Engineer: The target is a nucleic acid-binding protein from Cyanobacteriota, possibly just one domain of it: MIIVSDTTPISELAKVNHLNLLPKLFGKVVIPQGVFDELQRGEHPAAKLVQNLSWLEVVTVDNQQLVRELQQSFKLDLGESEAIALAEEISASGLLIDERAARKVAMAQKLPLIGTVGILLLAKRRGLLDSVKDVLDEMQEQGMRISDRLYVQVLTLAQEKDGE

The starting minibinder is: SKDEFIEEVKALLERKGLDGMARFIQALYENGIFDLENATNAEEIRYAYDSIKDVNVGQLDEEEEEELFDDLEEIFKKLVNQ

Predicted complex (target, then binder):
């Protein structure tokens, strides 16, 4: 299974000390150089962690014309553009991506997507998490934005609705 | 068989324009993320769909979604009766 990731799913999981969910679910994760560089520039916990992760592979995107088109035509940043281009180039089984505009572009290209919240749901189903609510609450404390509607919907799916 | 079930699920999702989701669900099945060997196979597919759907918002409305899962239940029933 080949999984490509953008910056945000990695940084959000790292902030709450659940980055290890990625290898437990997917084995190996591939990131483009632009995503690695973004992680290195951040002041978040992932910047130091990703240098030494055996399950995280950094690759160069060959189709740089597509990367430029994504940046210019759809106003995506470099990391997002490279993640989408890489996922298409290597026929990825899944693309981990959260940003709304980037998700719309990737979905129009029929790429297999999942976001950070979906990762938590998969982890719960596999018995890797006891509480999606606890992780989501910590992510919000660390600055993640989630609508009230999505929050309730996710906890309902996880069977953790308020007042359980 | 479970391979027949996942192929019918893939075909159904592709008819709805959810090709990426179909590929991802198939990959999750092939890599043991979902167990399709019990009487809850349709429930497992629904959980996978709902987990992935949060990224793919806006492809199906609520009525279309219920039709999808009615069709999935029919596929499951046919395969169990074999």

Analyst: All the structures are computer models, and the binding outcomes are predicted from them, not measured.

Engineer: If the binder's Gln59 goes to Arg, what would you anticipate for binding?

Analyst: A predicted decline. Both side chains lie in a loop and rest against the target's Met107, so arginine adds a positive charge without finding a partner for it. The start remains the working design.

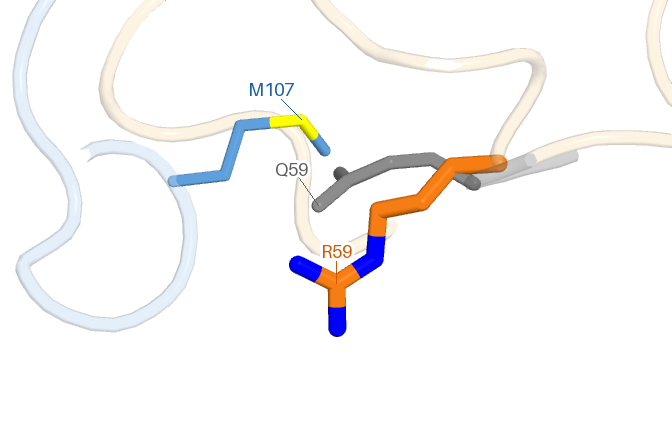
Gln59 to Arg beside the target's Met107, with the old side chain gray, the new one orange and target residues blue. Here and below, any dashes link polar atoms that lie close in one sampled model; a bond that most other predictions lack is treated as absent in the text.

Engineer: With Asn31 to Met in the binder's second helix, is binding tightened or loosened?

Analyst: Loosened, by the look of the model. Methionine keeps the contact with the target's Met1 and adds Phe26. However, the binder's Val55 leaves the target's Leu113 and Ile114, and a backbone hydrogen bond from Asp54 to the target's Arg103 disappears. Those losses may outweigh the gain.

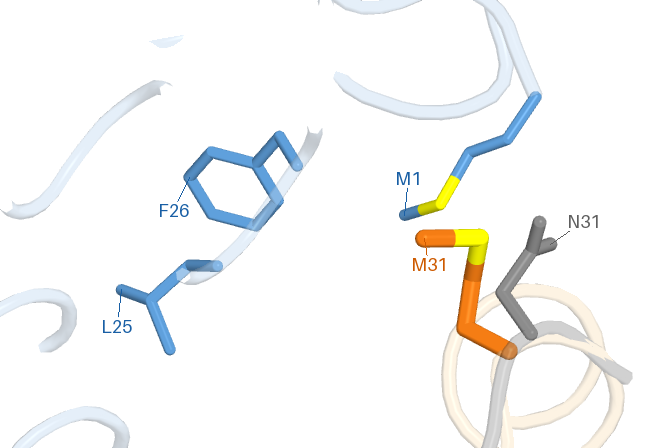
Asn31 to Met, with the target's Met1, Leu25 and Phe26.

Engineer: What is your verdict on Asn31 to Lys: a help, a hindrance or neither?

Analyst: A predicted hindrance. Lysine touches the target's Met1 just as asparagine does, so the extra length and charge buy nothing visible. The contacts don't explain the drop.

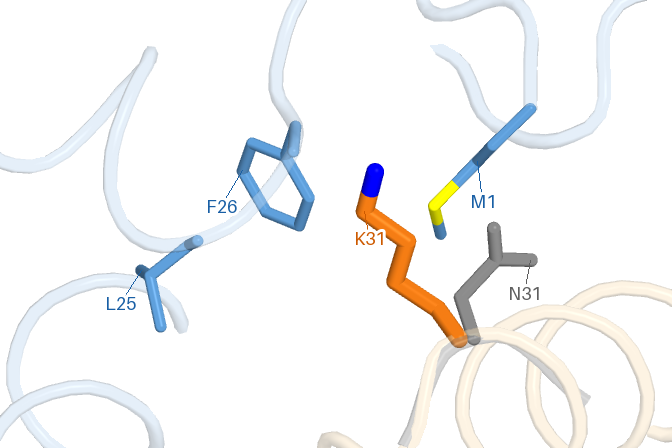
Asn31 to Lys, with the target's Met1, Leu25 and Phe26.

Engineer: Is Gly20 to Leu, in the same helix, good or bad news?

Analyst: Bad news: predicted binding suffers. Glycine grazes the target's Lys110, Leu111 and Pro112. Leucine leans on Lys110, while the binder's neighboring Asp19 loses its packing and salt bridge with that lysine. The bond to the target's Arg103 also goes. A side chain here probably gets in the way of a close approach.

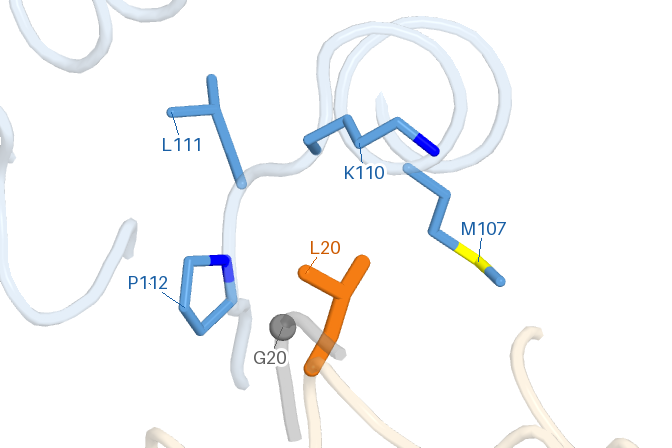
Gly20 to Leu, with the target's Met107, Lys110, Leu111 and Pro112.

Engineer: Is a variant with Asp19 to Asn and Glu44 to Asp stronger than the working design?

Analyst: No, it is predicted to be far weaker, with no reliable bound arrangement. Asp19 normally forms a salt bridge with the target's Lys110, and Glu44, in the third helix, forms one with the target's Arg125. Removing one charge and shortening the other's reach could disrupt both, but their effects can't be separated.

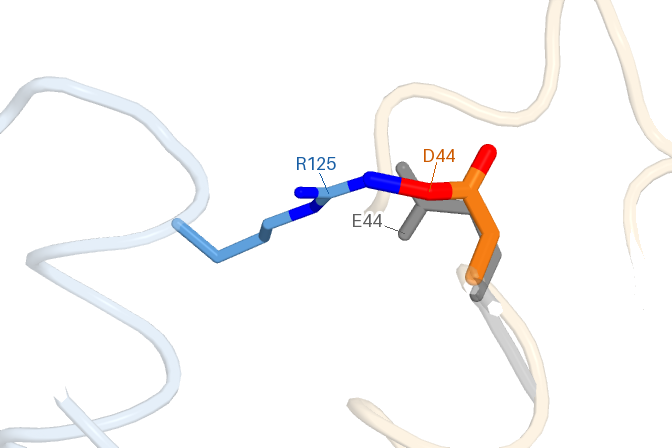
Glu44 to Asp, with the target's Arg125.

Engineer: What would you expect from Ile33 to Gln together with Ile52 to Glu?

Analyst: A steep predicted decline, and the model cannot place the binder convincingly. In the working design, loop residue Ile33 lies against the target's Arg126, and Ile52 in the third helix just brushes the target's Leu113. Making both polar might harm the interface or the binder's own packing, and either replacement could be responsible.

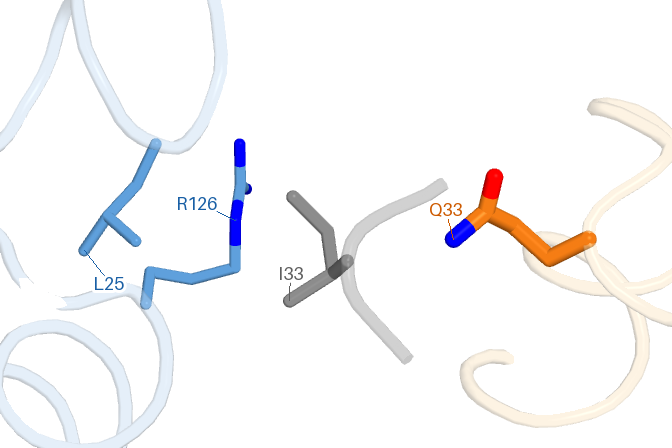
Ile33 to Gln, with the variant laid onto the earlier pose beside the target's Leu25 and Arg126.

Engineer: Does Ala27 to Leu tighten or loosen binding?

Analyst: It loosens it greatly in the prediction, leaving no trustworthy pose. This alanine in the second helix only skims the target's Met1 and Ser93. Light contact need not mean spare room, and leucine is probably too large for the gap.

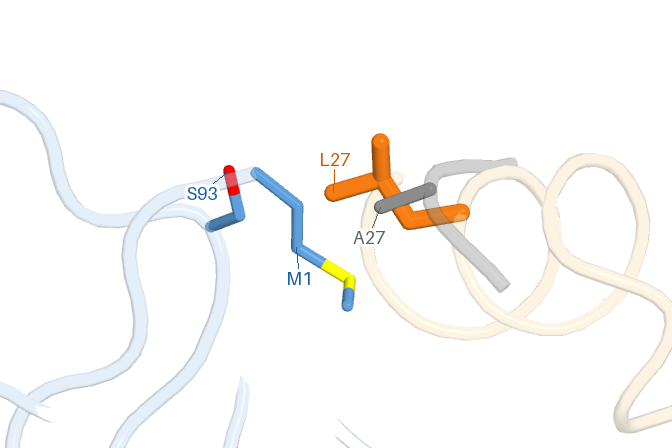
Ala27 to Leu, with the target's Met1 and Ser93.

Engineer: Would Gly32 to Tyr, in the loop after that helix, help or hinder?

Analyst: It is predicted to hinder. Tyrosine settles against the target's Arg126, which glycine hardly reaches, but the binder shifts. Its Asp50 replaces Glu44 in the salt bridge to the target's Arg125, and Met21 replaces Arg23 against the target's Pro112. Phe24 also leaves the target's Leu113. The ring seems to fit only at the expense of the original seating.

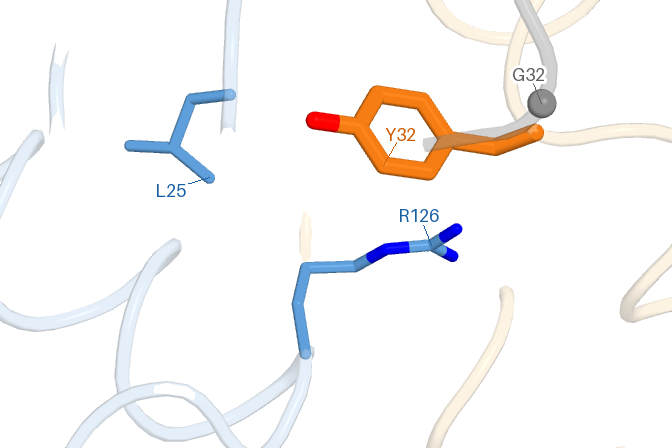
Gly32 to Tyr, with the target's Leu25 and Arg126.

Engineer: Is Phe24 to Leu, in the second helix, good or bad news?

Analyst: Very good news: predicted binding rises greatly. Phenylalanine touches the target's Gly94, Pro112, Leu113 and Ile114, whereas leucine keeps only Pro112 and Ile114. Although the binder's Ile33 leaves the target's Arg126, Tyr47 now reaches the target's Leu157 and Ile52 reaches its Ile114. A smaller hydrophobic side chain may let the third helix settle better. This becomes the working design.

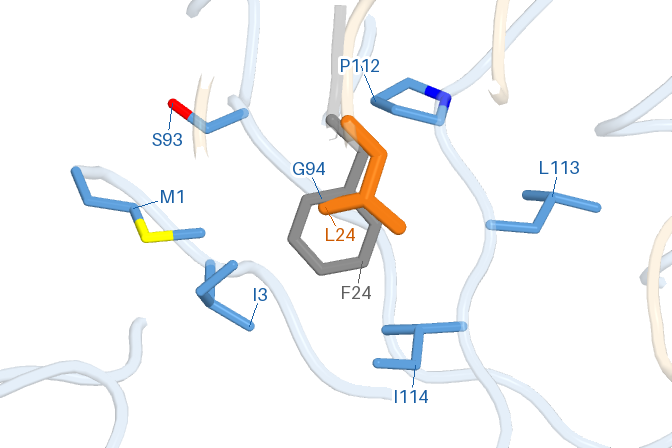
Phe24 to Leu, with the target's Met1, Ile3, Ser93, Gly94, Pro112, Leu113 and Ile114.

Engineer: Is the Asp54 to Met variant stronger than that design?

Analyst: Yes, stronger in the prediction. This third-helix aspartate sits against the target's nonpolar Val117. The pose shifts, and methionine lies against the target's Leu121, Arg125 and Leu157, a largely greasy surface that probably suits it better than a charge. Other contacts reshuffle, with the binder's Ile33 replacing Leu28 on the target's Leu122. Met54 joins Leu24 in the working design.

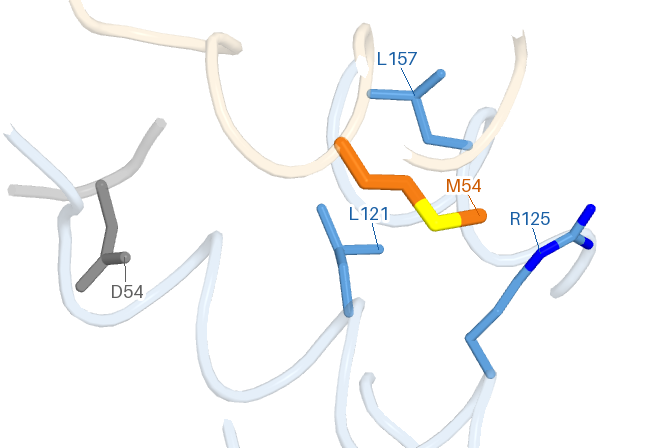
Asp54 to Met, with the old binder laid onto the new pose beside the target's Leu121, Arg125 and Leu157.

Engineer: What do you anticipate from Arg23 to Lys with Gln59 to Leu?

Analyst: Essentially no predicted change. Lysine preserves the hydrogen bond to the backbone of the target's Lys110 but loses Pro112. Leucine cannot make glutamine's hydrogen bond to the target's Leu113 backbone, though it still touches that residue and adds Arg103. Gains and losses may cancel, and neither replacement is kept.

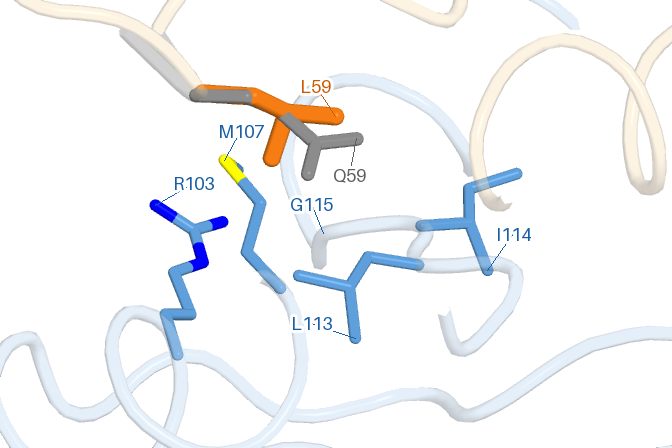
Gln59 to Leu, with the target's Arg103, Met107, Leu113, Ile114 and Gly115.

Engineer: With Asn31 to Arg, is binding tightened or loosened?

Analyst: Seemingly neither, in the model. Arginine retains the target's Met1, adds Phe26 and hydrogen-bonds to the backbone of Leu25. Elsewhere, backbone hydrogen bonds appear but packing is lost, including the binder's Val55 on the target's Ile114. As with methionine here, reaching further brings no net benefit, so Asn31 stays.

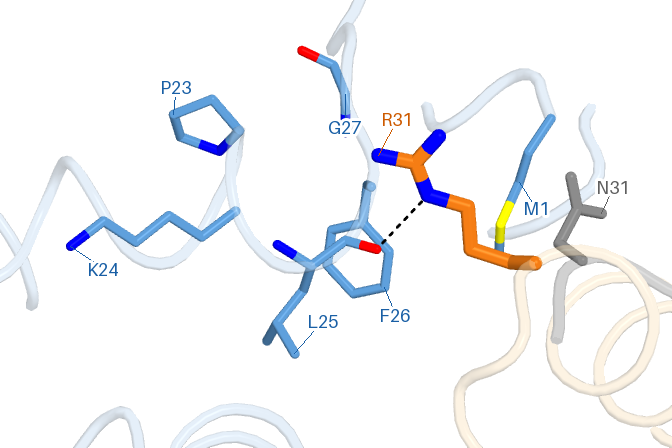
Asn31 to Arg, with the target's Met1, Pro23, Lys24, Leu25, Phe26 and Gly27.

Engineer: What is your verdict on Leu18 to Pro, just before the second helix?

Analyst: A major predicted hindrance. Leucine only grazes the target's Met107, and proline makes no lasting contact. The damage shows further along: the binder's Asp19, Leu24 and Ala27 lose their hold on the target's Lys110, Pro112 and Ser93, respectively. Proline's constrained backbone may misalign the helix that follows.

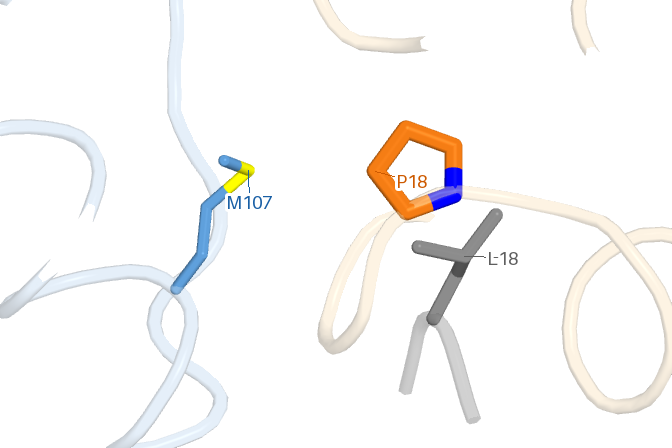
Leu18 to Pro, with the target's Met107.

Engineer: Is Glu65 to Gln, in the fourth helix, good or bad news?

Analyst: Neutral news, by the prediction. Either side chain hydrogen-bonds to the target's Gln153, so that bond doesn't appear to need a charge. The binder's Val55 and Gln59 lose some packing without evident cost. Glu65 stays.

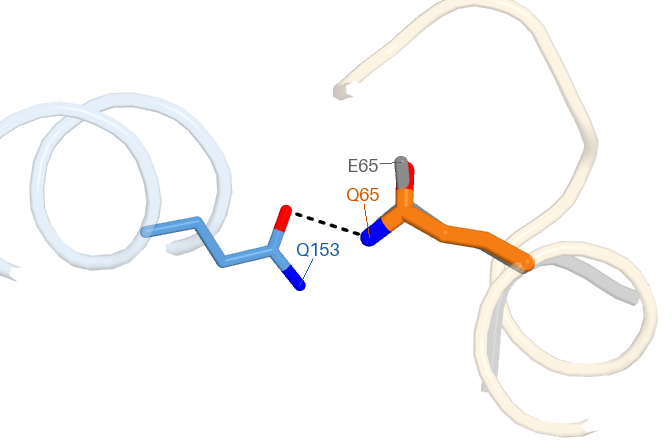
Glu65 to Gln, with the target's Gln153.

Engineer: Is the neighboring Glu66 to Phe variant stronger than the working design?

Analyst: No, they are predicted to be equivalent. Neither side chain touches the target consistently, so the ring has nothing to bury itself against. It isn't carried forward.

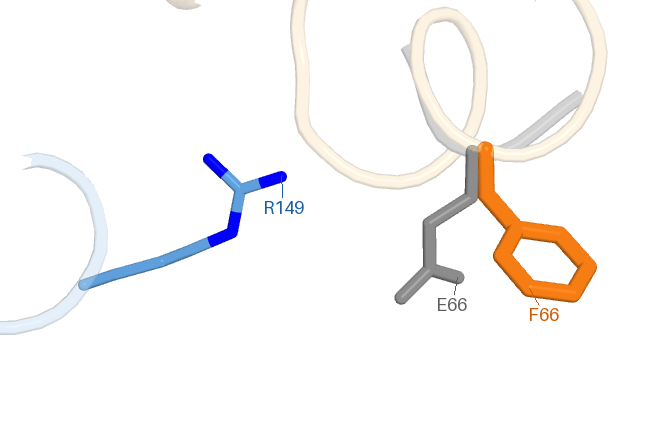
Glu66 to Phe, with the target's Arg149.

Engineer: What would you expect from Met21 to Gln together with Asp50 to Glu?

Analyst: A predicted improvement. Met21, in the second helix, scarcely meets the target's Met107, whereas glutamine rests on the target's Leu113 and hydrogen-bonds to its backbone, as the binder's Gln59 stops doing so. Glu50 keeps aspartate's packing and salt bridge with the target's Arg125. The binder's Gly20 and Tyr47 also gain backbone hydrogen bonds to the target's Lys110 and Arg125. The credit can't be divided, and both replacements enter the working design.

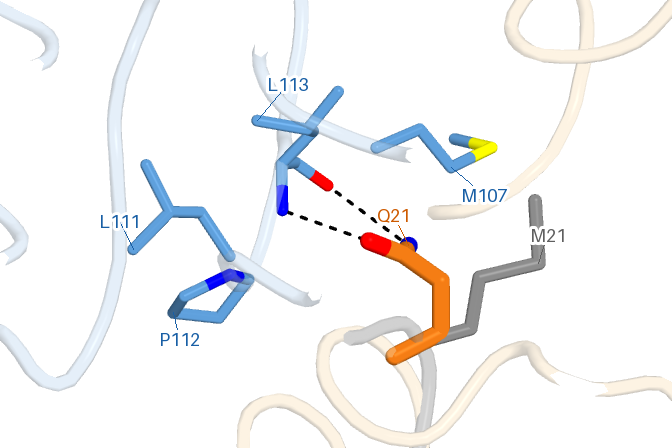
Met21 to Gln, with the target's Met107, Leu111, Pro112 and Leu113.

Engineer: With Arg23 to Trp and Leu24 to Tyr, is binding tightened or loosened?

Analyst: Loosened, according to the model. Tryptophan lies on the target's Pro112 but gives up arginine's hydrogen bond to the Lys110 backbone. Tyrosine spreads beyond Pro112 to the target's Ser93, Gly94, Leu113 and Ile114, much like the original phenylalanine. The binder's Gln59 gains contacts, while Leu28 and Gly32 lose theirs. Crowding at position 24 would fit the earlier result, but tryptophan could also be responsible.

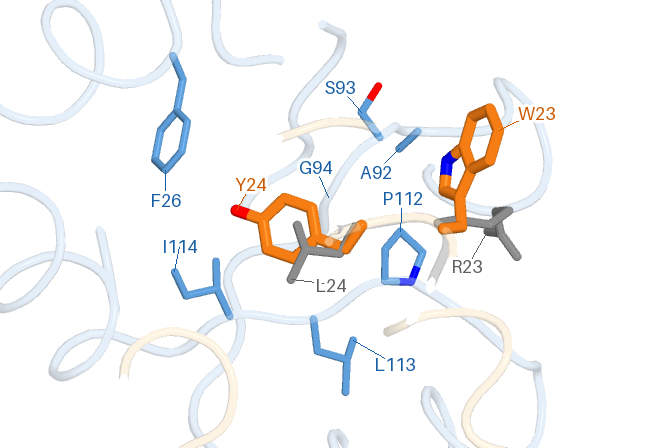
Leu24 to Tyr and Arg23 to Trp, with the target's Phe26, Ala92, Ser93, Gly94, Pro112, Leu113 and Ile114.

Engineer: Are Lys53 to Met and Glu62 to Asp together a help or a hindrance?

Analyst: Neither, really, in the prediction. Methionine in the third helix touches the target's Leu157 as lysine does, and aspartate in the fourth keeps the packing and salt bridge with the target's Arg149. Both seem to do the same jobs as before, and neither is kept.

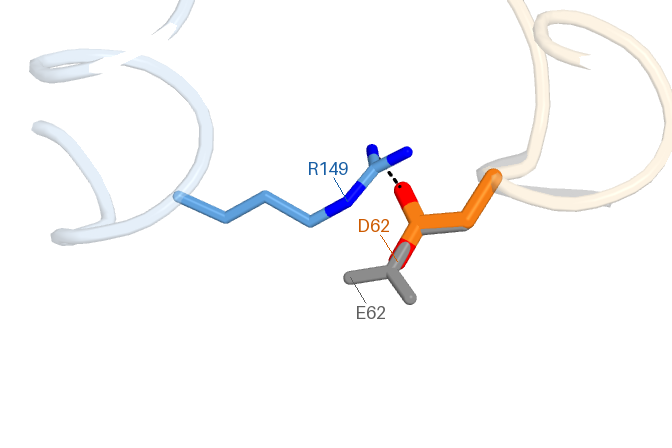
Glu62 to Asp, with the target's Arg149.

Engineer: Which design comes out best overall?

Analyst: The one carrying Met21 to Gln, Phe24 to Leu, Asp50 to Glu and Asp54 to Met. It is predicted to bind far better than the start, with a confidently modeled interface.

Its sequence is: SKDEFIEEVKALLERKGLDGQARLIQALYENGIFDLENATNAEEIRYAYESIKMVNVGQLDEEEEEELFDDLEEIFKKLVNQ

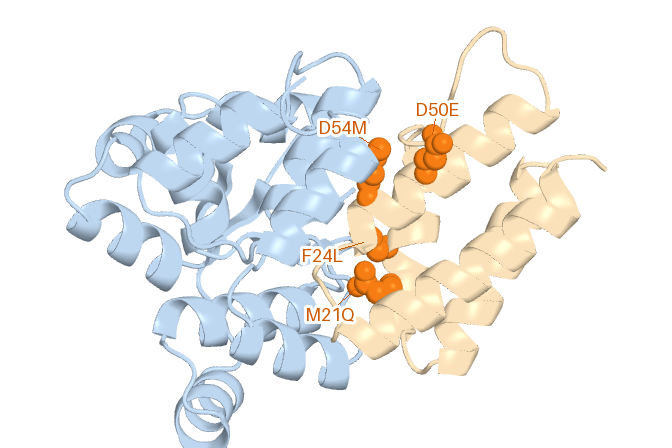
The final complex, with the target pale blue, the binder pale orange and the side chains that differ from the start as orange spheres.

Engineer: What does this target want from a binder?

Analyst: The predictions favor nonpolar side chains that fit without crowding: leucine at binder position 24 against the target's Pro112, and methionine at 54 against its Leu121, Arg125 and Leu157. The binder's Ile33 and Val55 add packing on the target's Leu122.

They also favor hydrogen bonds to the backbone of the target's Lys110 to Leu113 loop, supplied by the binder's Gly20, Gln21 and Arg23. Acidic side chains complement the target's positive charges, with Asp19 meeting Lys110, Glu50 meeting Arg125, Asp61 meeting Arg100, and fourth-helix glutamates meeting Arg149. Several of these contacts are never tested alone, so their individual worth is uncertain.

The models argue against bulk at binder positions 20, 27 and 32, proline at 18, and probably aromatic rings at 24. Longer side chains at 31 bring no gain, and the paired replacements at 19 and 44, or at 33 and 52, are best avoided. Throughout, a side chain that touches more of the target is not necessarily favored, especially when it disturbs contacts elsewhere.